Scientist: The target is a superfamily II DNA and RNA helicase from Vibrio caribbeanicus: MERNFFGQTTTPSSNILVPSLTGFVFDNHVLRHLADKSRQKQWILFTAECQRPCTEQLEYFQIHCDKIIQIKASQTKNEFEVASQAILSGNASTVVASENLTKYERGSLKRLGRKIGCEVFFISARKNTIH

The starting nanobody, numbered sequentially along its chain, is: QVQLAESGGGLVQPGGSLRLSCSASGGISEDDLVGWYRQAPGKQRELVASIEPAPSDETNYADSVKGRFTISRDNVEKRVYLEMNNLKPEDTAVYYCNAVREAGLYWGQGTQVTVSS

Backbone model:
Amino acid sequence: MERNFFGQTTTPSSNILVPSLTGFVFDNHVLRHLADKSRQKQWILFTAECQRPCTEQLEYFQIHCDKIIQIKASQTKNEFEVASQAILSGNASTVVASENLTKYERGSLKRLGRKIGCEVFFISARKNTIH
Amino acid sequence: QVQLAESGGGLVQPGGSLRLSCSASGGISEDDLVGWYRQAPGKQRELVASIEPAPSDETNYADSVKGRFTISRDNVEKRVYLEMNNLKPEDTAVYYCNAVREAGLYWGQGTQVTVSS
Repeated sequence: MERNFFGQTTTPSSNILVPSLTGFVFDNHVLRHLADKSRQKQWILFTAECQRPCTEQLEYFQIHCDKIIQIKASQTKNEFEVASQAILSGNASTVVASENLTKYERGSLKRLGRKIGCEVFFISARKNTIH
Repeated sequence: QVQLAESGGGLVQPGGSLRLSCSASGGISEDDLVGWYRQAPGKQRELVASIEPAPSDETNYADSVKGRFTISRDNVEKRVYLEMNNLKPEDTAVYYCNAVREAGLYWGQGTQVTVSS
């Protein structure tokens, strides 16, 4: 089947608007993993700092969005604390957290996830920021 | 149950130094990921320093403490240290040790550091 990206066929390049940095938070590889995990009994948990896949991505990859829970932000716990608790709960097949976490924190969560059997992904933060 | 314990906090004058120590039941292993966090009243905990497990032993620091703080691991004593030099009033906080060990992620109870004239 030919791809059709909403009339982006042979538009002259001189008038092409350059997409913002906001359009490609999720790799297809990540979306396929979310689709696979959304068929399991366990939850897919997103931290409050994360963007969610858009409706079109959910439909195209057949991701069961009723398996996705976005955890509310906490005034007393930082994202690292929230994500670690989500992994340790045993209720999640997948935890998605933001790239605002430090290298140490991302390493800690991946290591914890491997031992618990919870996949951990890191993506751009919910707000568009420069850099 | 693993318990981390911090020691070495206290009251110091600006420009002073303190050395914090983190220990665990059975000792801290060279394979543990270890970080030091601090929490000022009304704020969330923030990472100030970390050390990766062997063989990397790579250290990382928050910008606010670079050049003043040094994290290190002693594999004989099985402890991790935070050397804090040229302390400033904004360094006042409860300092926590964090470690990933086996299937757990653990925090200590914290040690108070107060920098005041």

Colleague: None of these binders has been made or assayed; all structures and binding effects are predictions.

Scientist: How do the binder mutations D31->N and P55->V alter recognition of the target?

Colleague: The backbone of D31 hydrogen-bonds to target R111, while P55 has no lasting contact. Predicted recognition improves, so both mutations carry forward. N31 keeps that bond, V55 stays clear of the target, and binder E52 loses its salt bridge to target K103. These contacts don't explain the gain.

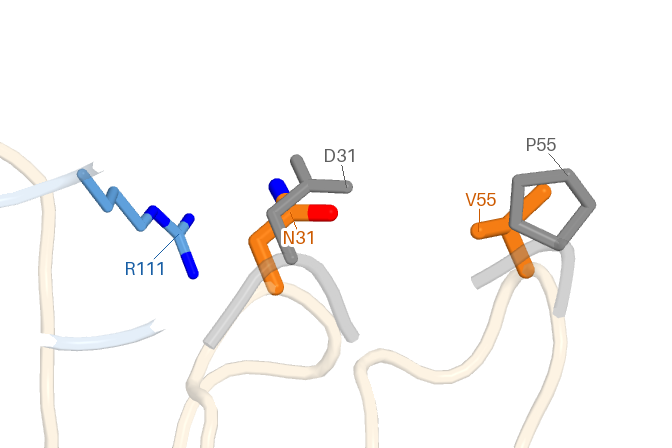
D31->N and P55->V with target R111, showing old side chains in gray, new ones in orange and target residues in blue. Each close-up shows one of several predicted models, with close polar atoms joined by dashes; the text goes by what most predictions agree on, which may be fewer bonds.

Scientist: Does the variant with P53->L, V100->K and L105->Y gain or lose affinity?

Colleague: P53 grazes target R111, V100 rests against target S108, and L105 against target F80 and L112. The variant loses much of its predicted affinity and is dropped. No reliable pose emerges, so the cause is uncertain.

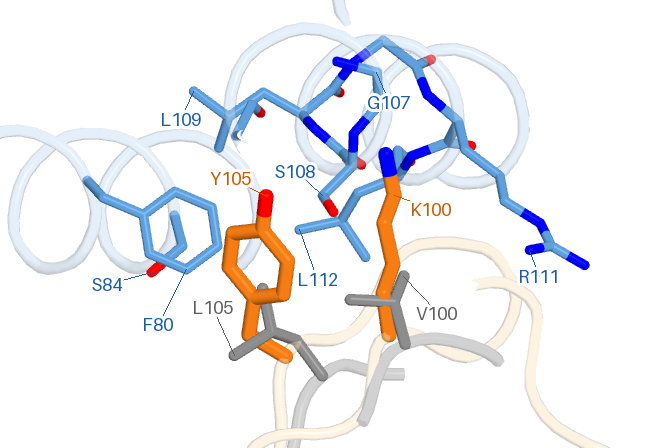
V100->K and L105->Y overlaid on the earlier pose, near target F80, S108 and L112.

Scientist: Which direction does binding move with L33->A and S50->Y?

Colleague: L33, in CDR1, lies against target Y104 and R111, and S50, in CDR2, also meets Y104. Predicted binding moves upward, and both mutations stay. A33 and Y50 each contact Y104, while binder N98 gains target F80 and binder V100 gains target K115. The smaller alanine may let CDR3 settle closer, though neither mutation is isolated.

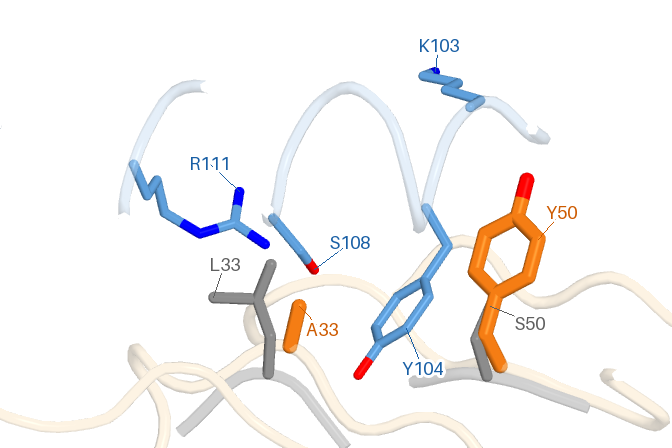
L33->A and S50->Y with target Y104 and R111.

Scientist: Say whether V100->T, E102->F and L105->I raise binding.

Colleague: In CDR3, V100 contacts target S108 and K115, E102's backbone bonds to K115, and L105 covers target F80, S84 and L112. They don't; predicted binding falls sharply, and they are discarded. T100 hydrogen-bonds to S108, F102 loses the K115 bond, and I105 trades S84 for S108. Binder Y37 and L47 lose packing against target Y104, suggesting that the disturbance reaches the framework.

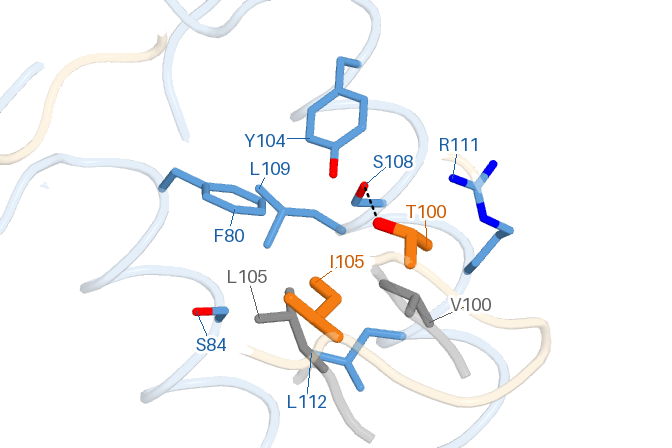
V100->T and L105->I with target F80, S108 and L112.

Scientist: How do A99->F, V100->L and A103->G affect the thermodynamic favourability of binding?

Colleague: A99 brushes target Y104, V100 meets target S108 and K115, and A103 skims target L88, K115 and I116. Computed favourability goes down steeply, so none is kept. F99 and G103 make only faint contact, L100 shifts to target R111 and L112, and binder N98 leaves target F80. Leucine may fit poorly where valine sat.

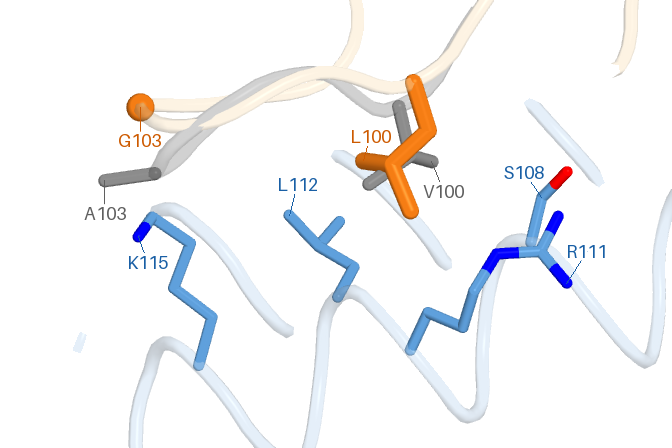
V100->L and A103->G with target S108, R111, L112 and K115.

Scientist: Against the best design so far, does combining G35->R, E58->Q and L105->P gain or lose affinity?

Colleague: G35's backbone bonds to target Y104, E58 forms a salt bridge with target K103, and L105 covers the target's F80 patch. Predicted affinity drops greatly, and the variant is set aside. It has no dependable pose. Arginine could crowd Y104, glutamine removes a charge, and proline could distort CDR3.

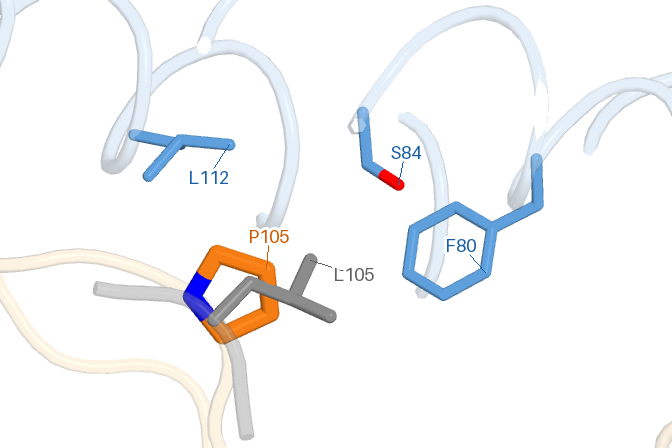
L105->P overlaid on the earlier pose, with target F80, S84 and L112.

Scientist: How do N31->D and D57->N alter recognition?

Colleague: Neither binder residue has a persistent target contact at this point. Predicted recognition is about unchanged, and the best design so far stands. The replacements make no stable contact either, which probably explains why moving the charge matters little.

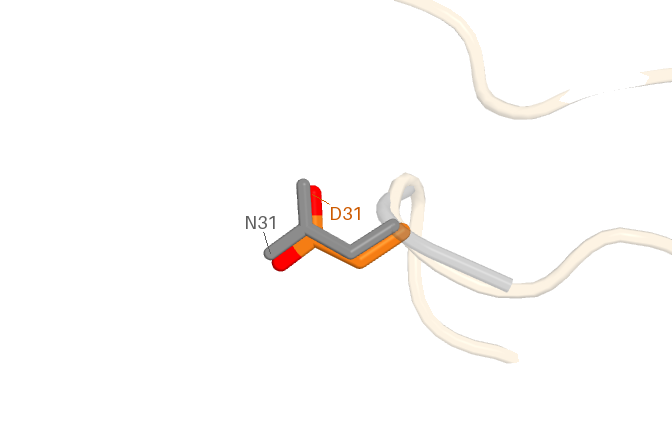
N31->D, with no target residue near enough to draw.

Scientist: Tell me whether the variant with V100->P and L105->I gains or loses affinity.

Colleague: V100 touches target S108 and K115, and L105 touches target F80, S84 and L112. It loses heavily in predicted affinity and is dropped. P100 retains only S108, and I105 again swaps S84 for S108. Both replacements are nonpolar, so shape seems to matter at one or both positions.

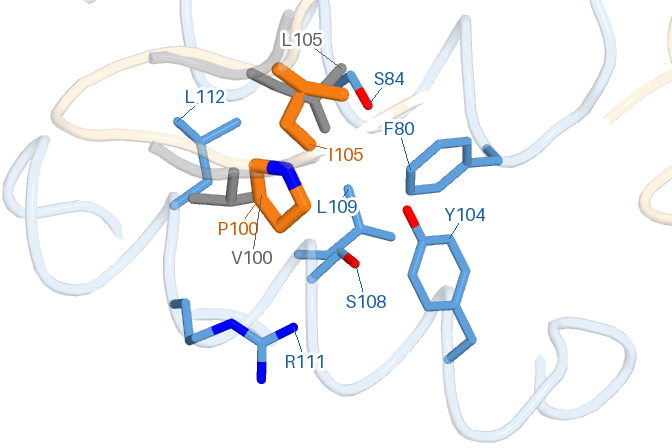
V100->P and L105->I with target F80, S84, S108 and L112.

Scientist: Which way does binding move with Y50->S, E58->D and A103->Q?

Colleague: Y50 lies against target Y104, E58 pairs with target K103, and A103 skims target L88, K115 and I116. Modelled binding moves upward, and all three carry forward. The restored S50 still meets Y104, D58 keeps the salt bridge, and Q103 has no lasting contact. Binder V100 adds target L112, perhaps reflecting better seating, but this step can't single out a mutation.

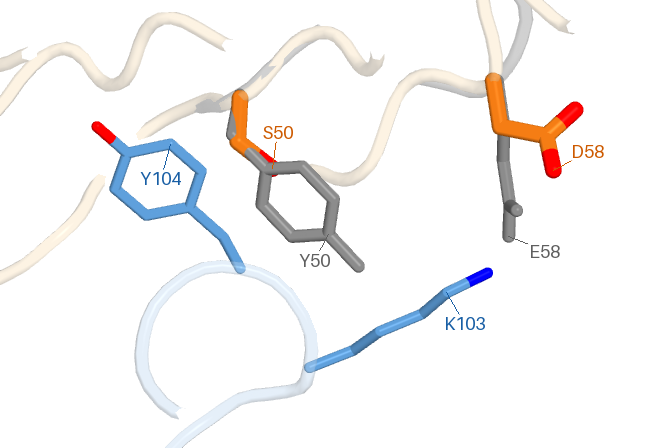
Y50->S and E58->D with target K103 and Y104.

Scientist: Do A33->V, G35->R and E102->Y raise binding?

Colleague: A33 and G35 engage target Y104, and E102's backbone bonds to target K115. They don't; expected binding is far lower, and none is kept. No trustworthy pose results. As in the earlier step with R35, arginine may lack room where glycine lets Y104 approach the backbone.

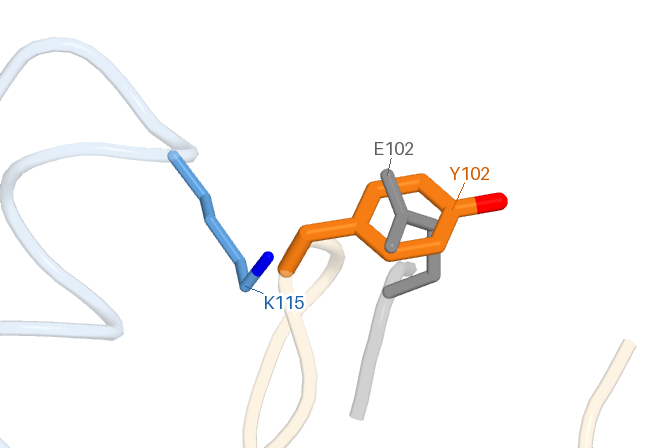
E102->Y overlaid on the earlier pose, with target K115.

Scientist: How is the favourability of binding affected by A33->W and R101->E?

Colleague: A33 sits against target Y104, while R101 has no regular partner. Predicted favourability goes far down, and the pair is rejected. W33 reaches target Y104, G107 and R111, and E101 grazes R111, but binder V100 loses target L112 and K115. The large ring may prop CDR3 away from that helix.

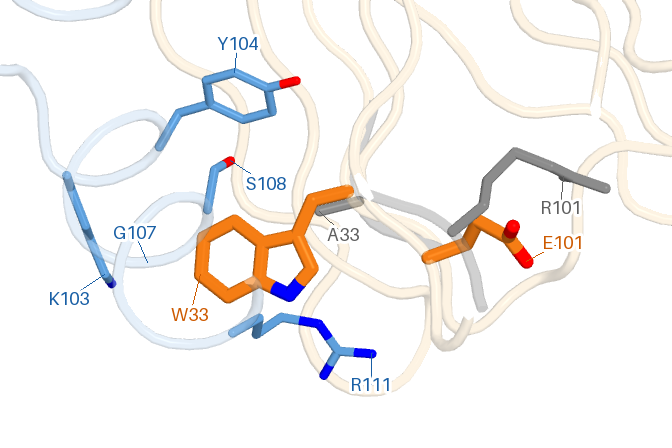
A33->W and R101->E with target Y104, G107 and R111.

Scientist: Explain whether A33->F with D58->E gains or loses affinity against the best design so far.

Colleague: A33 contacts target Y104, and D58 pairs with target K103. The predicted loss is large, so neither stays. E58 preserves the salt bridge and F33 adds target R111, yet binder V100 again loses target L112 and K115. That repetition suggests that bulk at binder position 33 costs packing elsewhere.

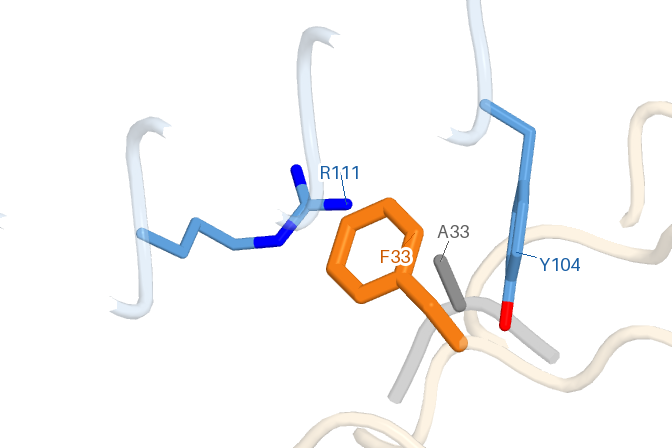
A33->F with target Y104 and R111.

Scientist: How do A99->I and L105->H change recognition?

Colleague: A99 brushes target Y104, and L105 covers target F80, S84 and L112. Modelled recognition is about the same, so the best design so far remains. I99 still only brushes Y104. H105 gives up L112 but keeps F80 and S84, adding a hydrogen bond to the serine that may offset lost packing.

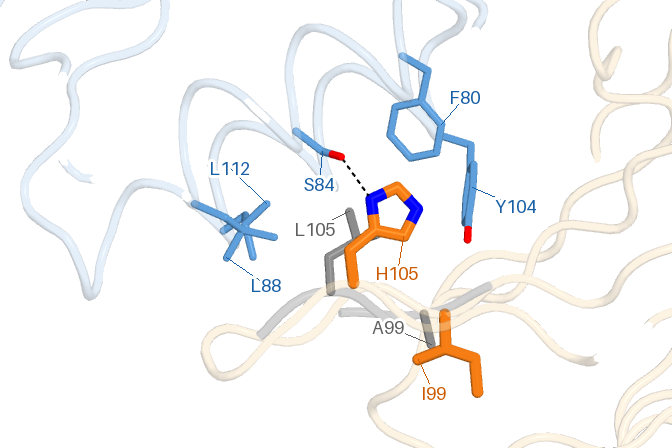
A99->I and L105->H with target F80, S84, Y104 and L112.

Scientist: Does the variant with V34->M, V100->Q and E102->D gain or lose affinity?

Colleague: V34 grazes target Y104, V100 nestles among target S108, R111, L112 and K115, and E102's backbone bonds to K115. Computed affinity falls a long way, and the variant is dropped. M34 and D102 preserve their predecessors' contacts. Q100 hydrogen-bonds to S108 and R111 but loses L112 and K115, so polar bonds seem a poor substitute for valine's packing.

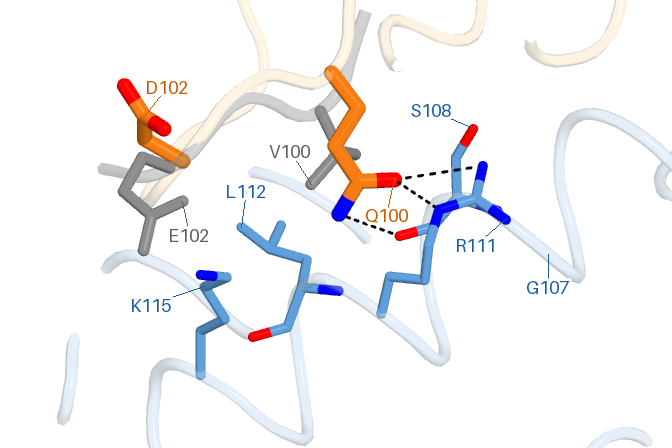
V100->Q and E102->D with target S108, R111, L112 and K115.

Scientist: Which direction does binding take with D58->W and E102->Q?

Colleague: D58 pairs with target K103, and E102 bonds to target K115. Predicted binding moves downward, and neither is retained. Q102 keeps the bond, which uses its backbone. W58 has no stable contact, making the lost salt bridge a likely cause, though binder V100 also loses target L112.

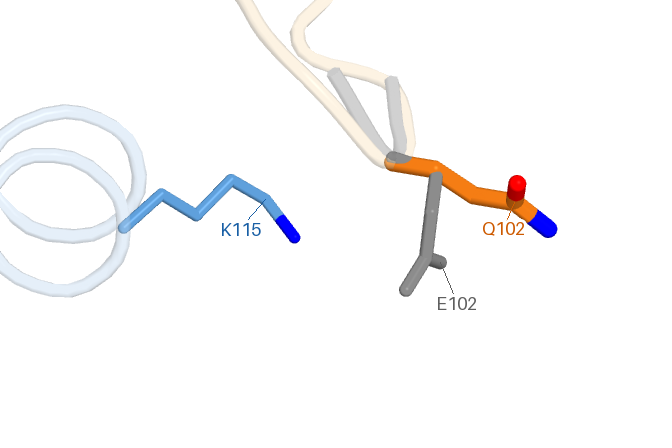
E102->Q with target K115.

Scientist: Say whether E52->Y and L105->T raise binding.

Colleague: E52 lightly touches target Y104, and L105 rests on target F80, S84 and L112. They don't; they lower predicted binding greatly and are discarded. Y52 presses against Y104, but T105 scarcely reaches leucine's partners, and binder V100 loses target R111 and L112. Threonine is probably too short and polar for this largely hydrophobic patch.

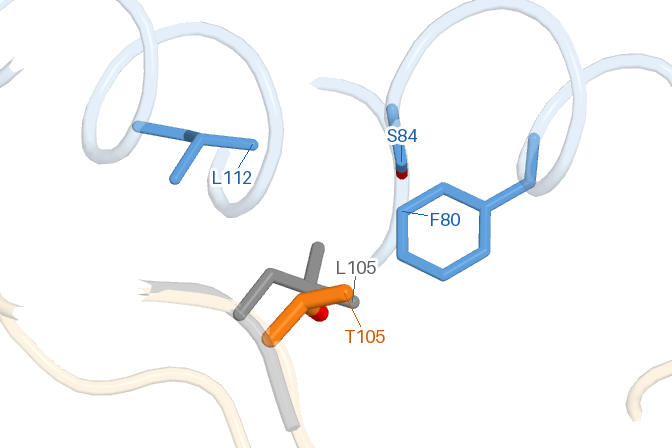
L105->T with target F80, S84 and L112.

Scientist: What happens to the favourability of binding with S50->M, E52->W and R101->Y?

Colleague: S50 contacts target Y104, E52 grazes it, and R101 has no lasting contact. Computed favourability goes down sharply, so these are left behind. Without a reliable pose, crowding around Y104 by the larger side chains is only a guess.

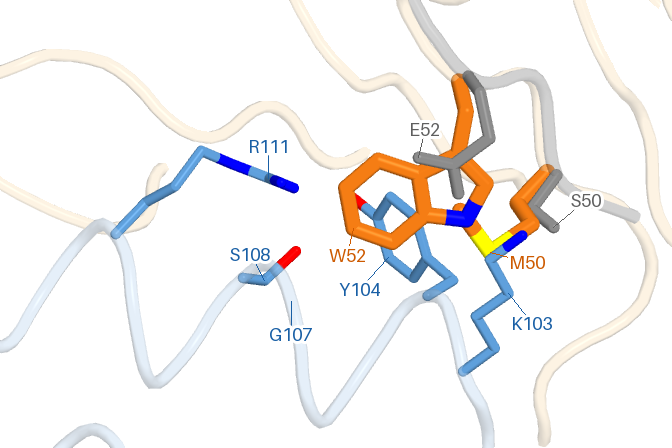
S50->M and E52->W overlaid on the earlier pose, near target K103, Y104 and R111.

Scientist: Compared with the best design so far, do G35->R, G104->D and L105->A bring a gain or loss of affinity?

Colleague: G35 bonds to target Y104, binder G104 skims target L112, and L105 covers the target's F80 patch. They bring a large predicted loss and are not kept. No credible pose emerges. Arginine may again obstruct Y104, while alanine would leave the patch poorly covered.

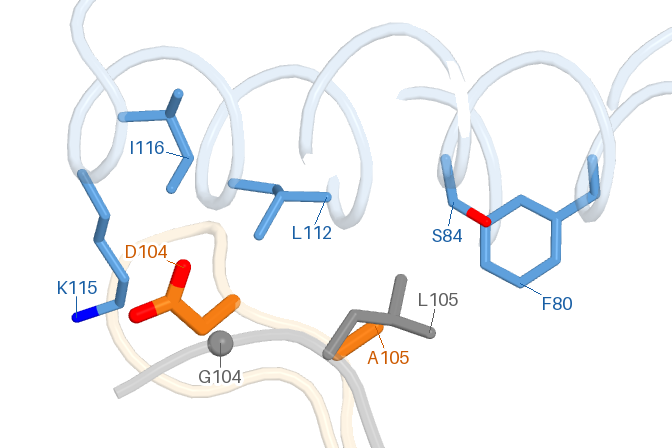
G104->D and L105->A overlaid on the earlier pose, near target F80, S84 and L112.

Scientist: Which design is best overall?

Colleague: The one carrying D31->N, L33->A, P55->V, E58->D and A103->Q. It has a confidently modelled interface and is predicted to bind far better than the start: QVQLAESGGGLVQPGGSLRLSCSASGGISENDAVGWYRQAPGKQRELVASIEPAVSDDTNYADSVKGRFTISRDNVEKRVYLEMNNLKPEDTAVYYCNAVREQGLYWGQGTQVTVSS

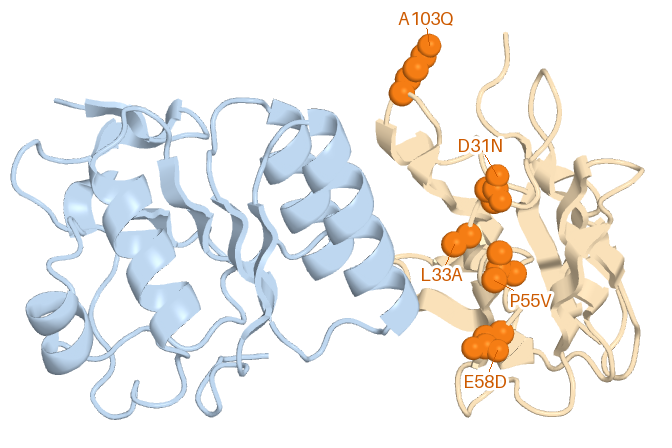
The final complex, with the target pale blue, the binder pale orange and side chains that differ from the start as orange spheres.

Scientist: What does this target want from a binder?

Colleague: The predictions favour a close fit around two aromatic residues. Target Y104 is surrounded by binder A33, G35, Y37, L47, S50 and N98, and target F80 by binder Y37, N98, L105 and W107. The binder's framework adds polar contacts, never varied here: Y37 to target E105, Q44 to target S74 and K77, and R45 to target N78 and E81.

On the binder, they favour a small residue at 33, glycine at 35, and an acid at 58 facing target K103, with serine sufficient at 50. Valine suits 100, against the target helix from S108 to K115, and leucine suits 105, where histidine appears tolerated.

They argue against aromatics at 33, arginine at 35, replacing V100, and short or beta-branched residues at 105, although each of these lessons is inferred from combined mutations. Above all, they disfavour adding a contact at the expense of CDR3's packing against target L112 and K115.